User: The target is a winged helix-turn-helix protein: MSTLNNENLLKPKSQQERVIAVCSDGKYRTLDDIQREIKKRFNQFDTTPAISAKLRETGRLFKYGYVKDKYHKINEKTKKACYYYTLKRVSNERS

The starting nanobody, numbered sequentially along its chain, is: DVQLQASGGGSVQAGGSLRLSCVASQNISKFLQLGWYRQVPGSQRERVALIRGGSTTYAGSVEGRFTISRDNAKNSIYLQMNNLKPEDSAVYYCRAMSYQIYWGQGTQVTVSS

Backbone model:
């Protein structure tokens, strides 16, 4: 199974790699938080729709060795769902 | 998207039994893993039981008392919980994994002494 190494995660060369680098550290984040972290770490602006699209490419993520997890919370005032995302290593989930 | 519906929770005295069910909206034969997790307030969800391929594994605290099983024809997974203890009180979640992880909404189990 092919995975990204530490060097690729420190210097990602694609939007997919930036999303993986931010989302694979064990924290759950909203799309807005992922966008802010990509800007902070890599000085790149990825739109939240583009980030969401990369997270929907679950077969490709799996080939890189990652499985997507998400959950939501309902904001009690707005009644709207807020979604949180992370990527977990497939090897860790199989043990 | 896959939906998982967990049920079968309730209140029971210590030493009693409960059977949890989880129905999936899609064919469960396609998942790489099927499992049950549990959570008490303030703690992380912990793995209770897992099916992967033809193998099952259990948390040490439940081994010998709990049995995970599946029925592909009913798109369902089950957790038979015997000899329940107050420490087993938690919200129980079914989980399915393929290229992504899917969770049920949980079912409360309360074991009184």
């Amino acid at each position: 199974m092919s995975t990204l190494n530490n060097e690729n995660l420190l210097k990602p060369k694609s939007q997919q790699e930036r999303v993986i680098a931010v989302c694979s550290d064990g924290k759950y984040r909203t799309l807005d938080d992922i966008q802010r972290e990509i800007k902070k770490r890599f000085n790149q602006f990825d739109t939240t729709p583009a980030i969401s699209a990369k997270l929907r490419e679950t077969g490709r993520l799996f080939k890189y060795g990652y499985v997507k997890d998400k959950y939501h919370k309902i904001n009690e005032k707005t009644k709207k769902a807020c979604y949180y995302y992370t990527l977990k290593r497939v090897s860790n989930e199989r043990s | 998207d896959v939906q998982l519906q967990a049920s079968g929770g309730g209140s029971v005295q210590a030493g009693g039994s409960l059977r949890l069910s989880c129905v999936a909206s899609q064919n469960i034969s396609k998942f790489l893993q099927l499992g049950w997790y549990r959570q008490v307030p303030g703690s992380q969800r912990e793995r209770v039981a897992l099916i992967r391929g033809g193998s099952t594994t259990y948390a040490g605290s439940v081994e010998g008392r709990f049995t995970i099983s599946r029925d592909n024809a009913k798109n369902s997974i089950y957790l038979q919980m015997n000899n329940l203890k107050p420490e087993d009180s938690a919200v129980y979640y079914c989980r399915a994994m393929s290229y992504q992880i899917y969770w049920g909404q949980g079912t409360q189990v309360t074991v009184s002494s």

Advisor: All structures and outcomes here are computed predictions, not measurements.

User: The first trial makes Ser98Asp and Tyr99Trp in the binder's CDR3. Ser98 only grazes the target's Phe62 and Val67, while Tyr99 rests on its helical residues Thr58, Gly59 and Phe62. What happens?

Advisor: The pair comes out behind in the prediction, so the starting design remains the incumbent, the best so far. Both new residues keep the same neighbours. The bulkier ring or the added charge could be responsible, but the contacts do not say which.

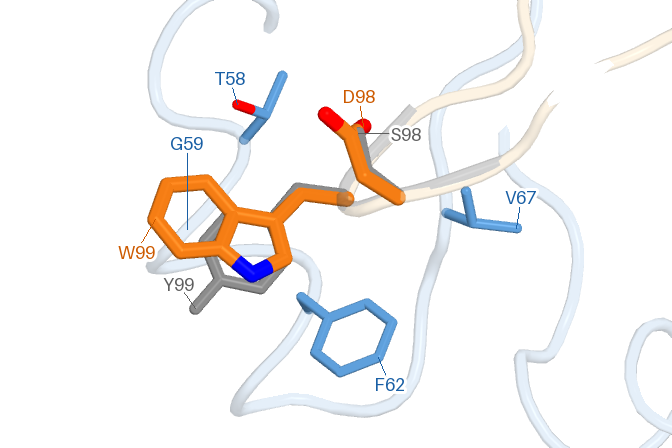
Tyr99Trp and Ser98Asp near the target's Thr58, Gly59, Phe62 and Val67, with old side chains gray, new ones orange and target residues blue. Only one of the repeated predictions is pictured each time, with dashes for its possible hydrogen bonds; a bond that most other predictions lack is treated as absent in the text.

User: Next come Arg52Ser and Gln100Phe. In CDR2, Arg52 hydrogen-bonds to the backbone of the target's Arg94, close to its like charge. In CDR3, Gln100 lies against the target's Thr58 and Lys68.

Advisor: Together they are predicted to weaken binding greatly, and both are dropped. The variant has no reliable modelled placement, so neither mutation can be singled out.

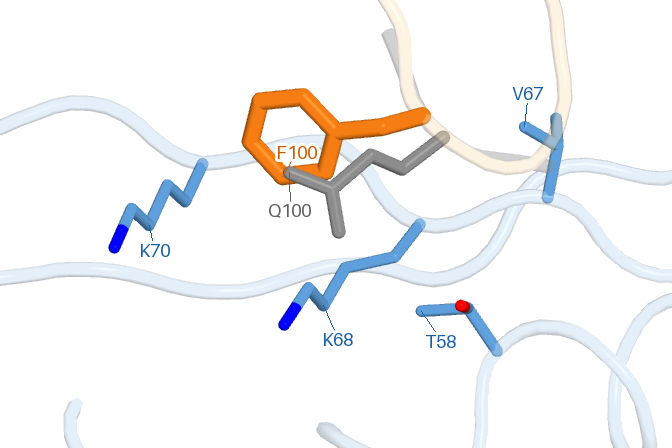
Gln100Phe with the target's Thr58, Val67, Lys68 and Lys70.

User: What about Met97Pro? This CDR3 methionine sits against the target's Val67 and Glu93.

Advisor: It falls far behind in the prediction, and Met97 stays. No dependable binding geometry emerges. Proline may both remove the methionine's reach and force the loop into an unsuitable shape.

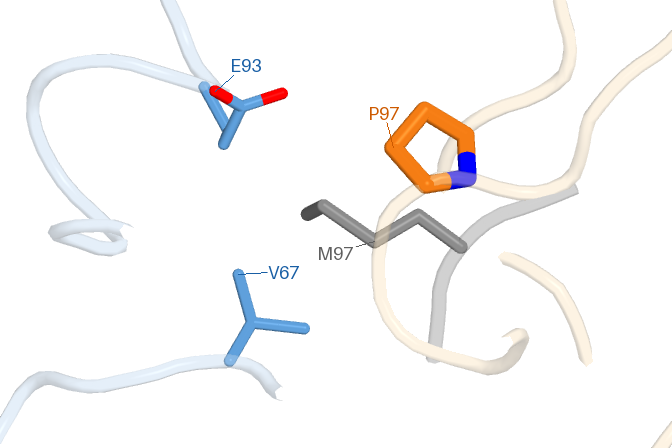
Met97Pro, laid onto the earlier design's pose, with the target's Val67 and Glu93.

User: And Ser98His, where the serine just brushes the target's Phe62 and Val67?

Advisor: This comes out ahead in the prediction and becomes the incumbent. Histidine makes equally slight contact with the same residues, so the contacts do not explain the gain. An effect on the loop's shape is one possibility.

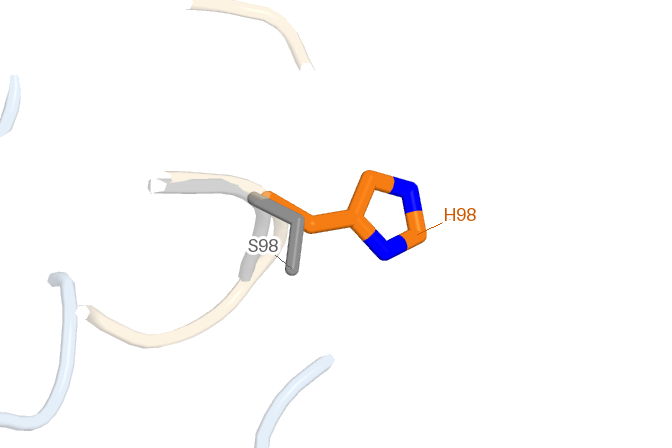
Ser98His, with no target residue close enough to be drawn.

User: Now Arg95Lys and Gln100Glu, both in CDR3. Arg95 forms a salt bridge with the target's Glu93, and Gln100 leans on its Lys68.

Advisor: The pair is predicted to strengthen binding, and both join His98 in the incumbent. Lys95 keeps the bridge to Glu93, while Glu100 stays against Lys68 and adds a salt bridge to it. The binder's Asp1 loses its bridge to the target's Lys70. The new charge pairing plausibly helps, though this trial cannot divide the credit between the mutations.

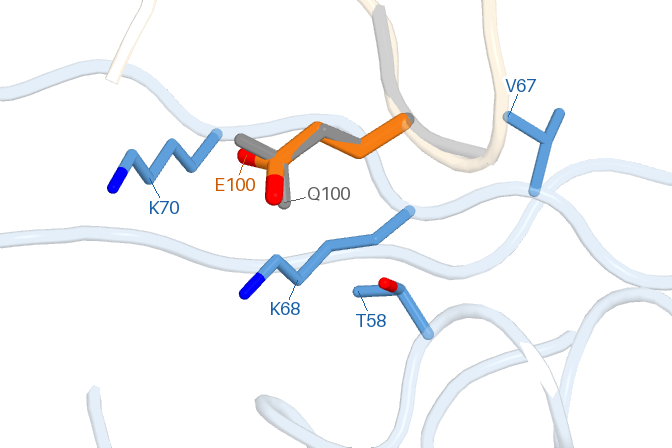
Gln100Glu with the target's Thr58, Val67, Lys68 and Lys70.

User: How does Tyr99His fare, given that the tyrosine covers the target's Thr58, Gly59 and Phe62?

Advisor: The prediction is essentially level, and the incumbent keeps Tyr99. Histidine reaches the same residues, which suggests that a smaller, polar ring can serve on this helix surface.

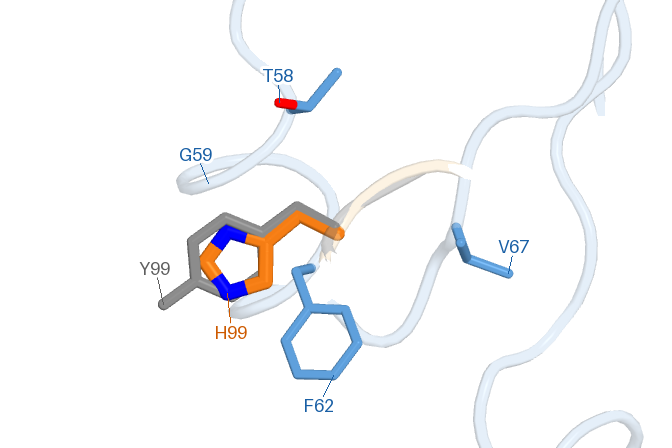
Tyr99His with the target's Thr58, Gly59, Phe62 and Val67.

User: What if Tyr99Asp replaces the ring on that same patch with a short acid?

Advisor: That is predicted to weaken binding, so Tyr99 remains. Aspartate hydrogen-bonds to the target's Thr58 and touches Thr58 and Phe62, but no longer Gly59. Placing a charge beside the nonpolar Phe62, with no opposite charge to meet it, may cost more than the hydrogen bond returns.

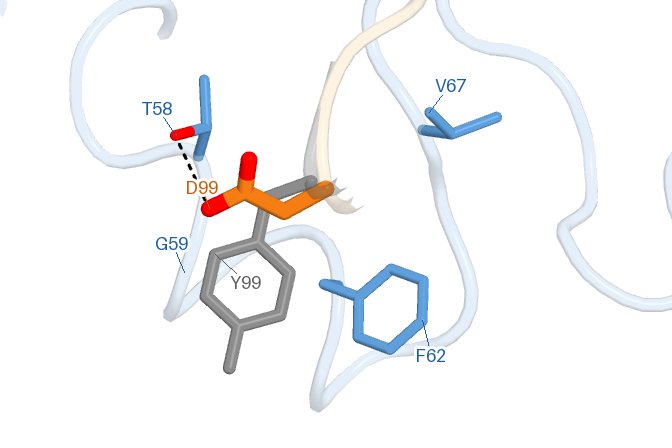
Tyr99Asp with the target's Thr58, Gly59, Phe62 and Val67.

User: Next is Ile101Ala in CDR3. The isoleucine nestles against the target's Val67, Asp69 and Glu93, and its backbone hydrogen-bonds to the backbone of Lys68, in a target strand.

Advisor: Alanine comes out far behind in the prediction and is not kept. The backbone bond and the Asp69 contact survive, and the binder's Asp1 regains its bridge to Lys70, but position 101 loses touch with Val67 and Glu93. A methyl group probably leaves too much of this space empty.

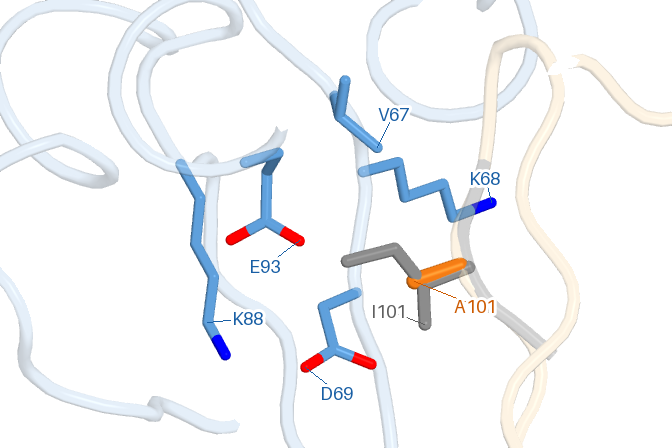
Ile101Ala with the target's Val67, Lys68, Asp69, Lys88 and Glu93.

User: And Ile101Phe, putting an aromatic ring where isoleucine meets Val67, Asp69 and Glu93?

Advisor: The prediction puts it far behind, and Ile101 stays. Phenylalanine retains all those contacts and the backbone bond, and also reaches the target's Lys88. The contacts alone do not account for the loss, but a broad, flat ring may fit poorly here.

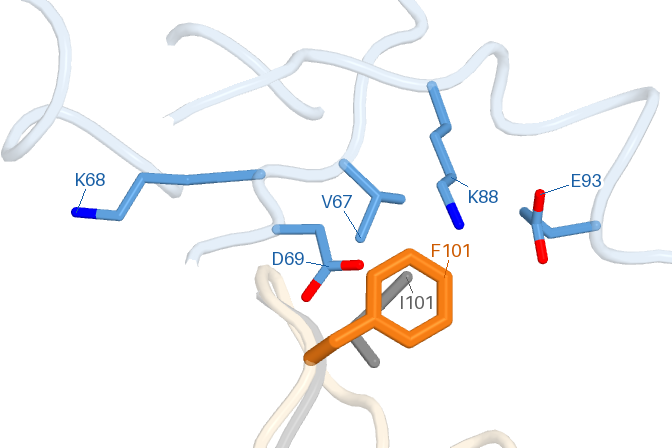
Ile101Phe with the target's Val67, Lys68, Asp69, Lys88 and Glu93.

User: Glu100Arg reverses the charge of the binder residue that touches and forms a salt bridge with the target's Lys68. What follows?

Advisor: Predicted binding weakens sharply, so Glu100 is retained. Arginine lies against Lys68 and Lys70, with the bridge gone and its positive charge near that of Lys70. Lost attraction and added repulsion are the likely causes, consistent with these lysines favoring an acidic partner.

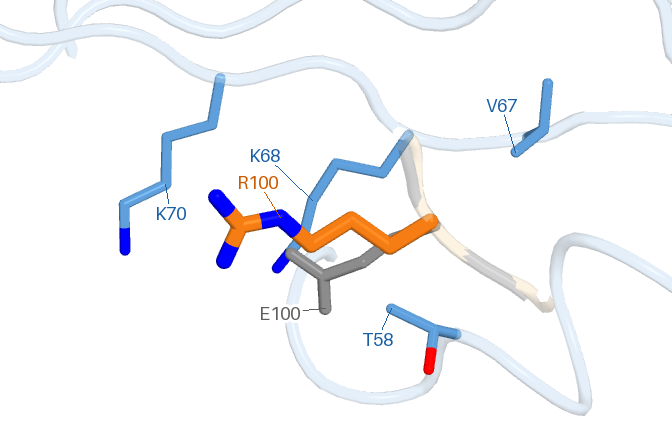
Glu100Arg with the target's Thr58, Val67, Lys68 and Lys70.

User: What does Tyr99Ile do at the tyrosine's contact with the target's Thr58, Gly59 and Phe62?

Advisor: It lands far behind in the prediction and is discarded. The complex cannot be modelled with confidence, leaving no contacts to explain why. Hydrophobic character alone seems insufficient at this position.

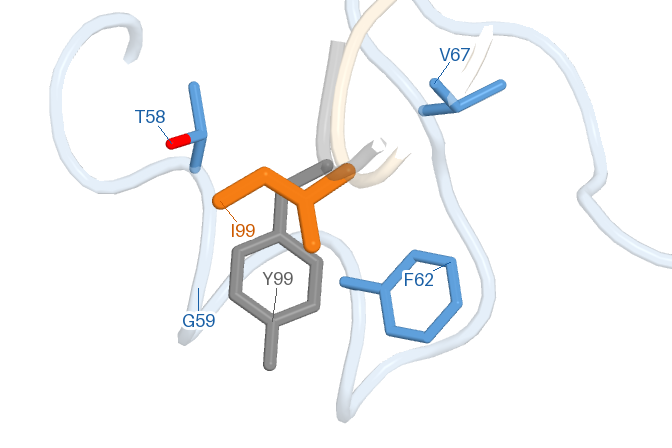
Tyr99Ile with the target's Thr58, Gly59, Phe62 and Val67.

User: Now Met97Asp with Ile101Trp. Both old residues touch the target's Val67 and Glu93, and Ile101 also meets Asp69 and bonds to the Lys68 backbone.

Advisor: This combination is predicted to weaken binding severely, and the incumbent stands. Its position on the target is uncertain. Aspartate could repel Glu93 and tryptophan could crowd the site, but their effects cannot be separated.

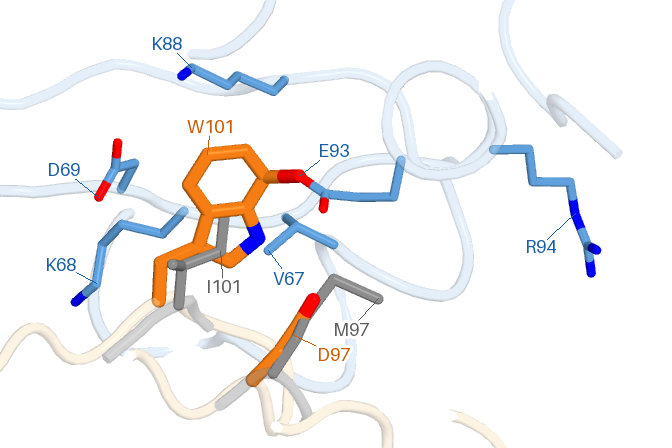
Ile101Trp and Met97Asp with the target's Val67, Lys68, Asp69, Lys88, Glu93 and Arg94.

User: What about Arg52Leu? In the incumbent, Arg52 lies along the target's Arg94 and hydrogen-bonds to its backbone.

Advisor: Predicted binding hardly changes, and Arg52 stays. Leucine still touches Arg94 but makes no hydrogen bond. Either that bond matters little, or its loss is offset by removing a positive charge from beside another.

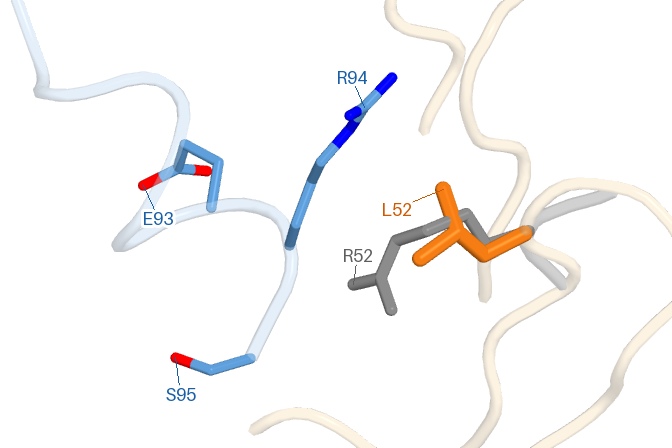
Arg52Leu with the target's Glu93, Arg94 and Ser95.

User: And Arg52Asp, replacing that same contact and backbone bond with Arg94?

Advisor: It comes out far ahead in the prediction, and Asp52 enters the incumbent. Aspartate forms a salt bridge with the target's Arg94. Elsewhere, the binder's framework residue Arg47 gains a hydrogen bond to the Glu93 backbone, and Met97 now touches Arg94. Since neutral leucine makes little difference, the gain probably comes from supplying an opposite charge, perhaps helped by these neighbouring contacts.

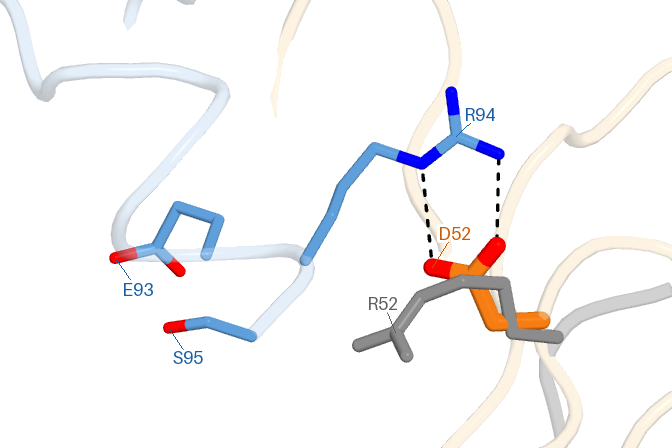
Arg52Asp with the target's Glu93, Arg94 and Ser95.

User: Next are Gln33Asn and Tyr99Thr. Gln33, in CDR1, hydrogen-bonds to the backbone of the target's Glu93, and Tyr99 still covers Thr58, Gly59 and Phe62.

Advisor: The pair runs about even with the incumbent in the prediction, and neither is adopted. Asn33 preserves the backbone bond. Thr99 loses Gly59 but touches Thr58 and Phe62 and hydrogen-bonds to Thr58, much as aspartate does, without the charge. A ring therefore seems dispensable, although the two mutations could mask each other's effects.

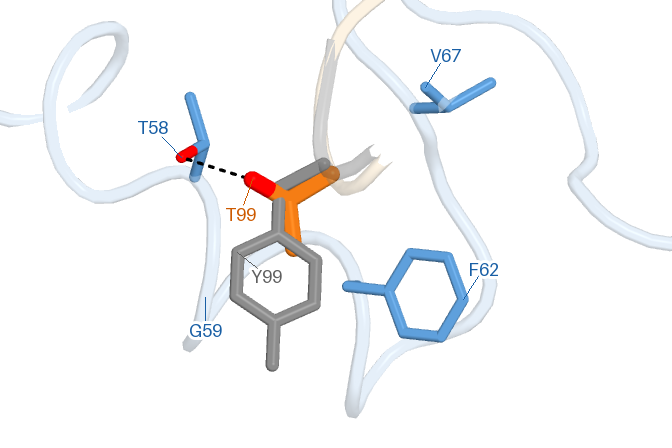
Tyr99Thr with the target's Thr58, Gly59, Phe62 and Val67.

User: How about Leu32Asn with Ile101Leu? Leu32, in CDR1, rests against the target's Phe62, while Ile101 touches Val67, Asp69 and Glu93 and bonds to the Lys68 backbone.

Advisor: They are predicted to weaken binding greatly, and both are left out. Asn32 has no lasting contact with the target. Leu101 keeps the isoleucine's contacts and adds Lys88, as phenylalanine does, while the binder's Glu100 gains a salt bridge with Lys70. Losing the nonpolar contact with Phe62, changing the shape at 101, or both could be responsible.

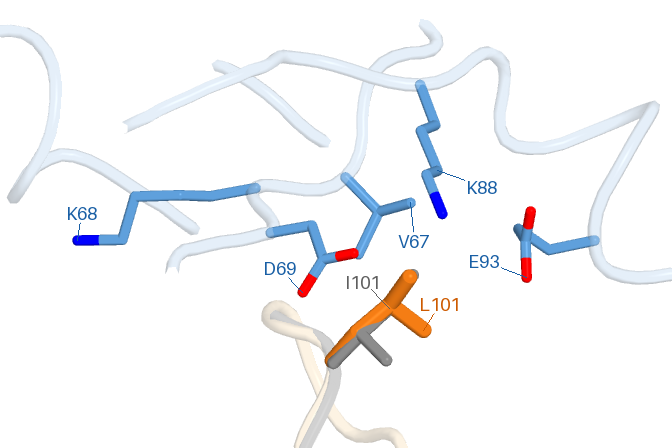
Ile101Leu with the target's Val67, Lys68, Asp69, Lys88 and Glu93.

User: Which design is best overall?

Advisor: The one carrying Arg52Asp, Arg95Lys, Ser98His and Gln100Glu comes out far ahead of the start in the prediction, with a confidently modelled interface.

Its sequence is: DVQLQASGGGSVQAGGSLRLSCVASQNISKFLQLGWYRQVPGSQRERVALIDGGSTTYAGSVEGRFTISRDNAKNSIYLQMNNLKPEDSAVYYCKAMHYEIYWGQGTQVTVSS

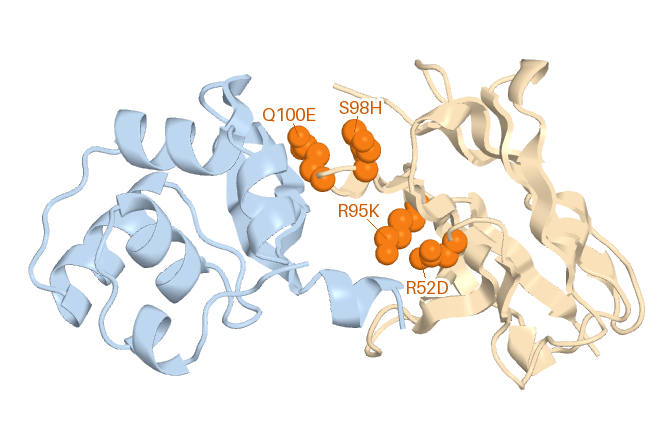
The whole final complex, with the target pale blue, the binder pale orange and side chains that differ from the start as orange spheres.

User: So what does this target want from a binder?

Advisor: The predictions favor complementary charges around a closely fitted nonpolar contact. On the binder, that means aspartate at 52 facing the target's Arg94 and glutamate at 100 facing Lys68. Lys95 pairs with the target's Glu93, though its own contribution is never isolated.

Beside the target's Val67, the predictions favor Ile101, which also bonds to the Lys68 backbone, and Met97. On the helix around Phe62, they favor keeping Leu32 and an uncharged residue with some polarity at 99: tyrosine, histidine or possibly threonine. Histidine is preferred to serine at 98, for reasons the contacts leave open.

The final model also has the binder's Gln33 and Arg47 bonding to the target's Glu93 backbone, Arg47 to the Ser95 backbone and Trp103 to Asp69, with Asp1 again bridging to Lys70. The importance of these contacts is not tested separately.

The predictions disfavor arginine at 100, proline at 97, aspartate or isoleucine at 99, and either shrinking Ile101 to alanine or enlarging it to phenylalanine.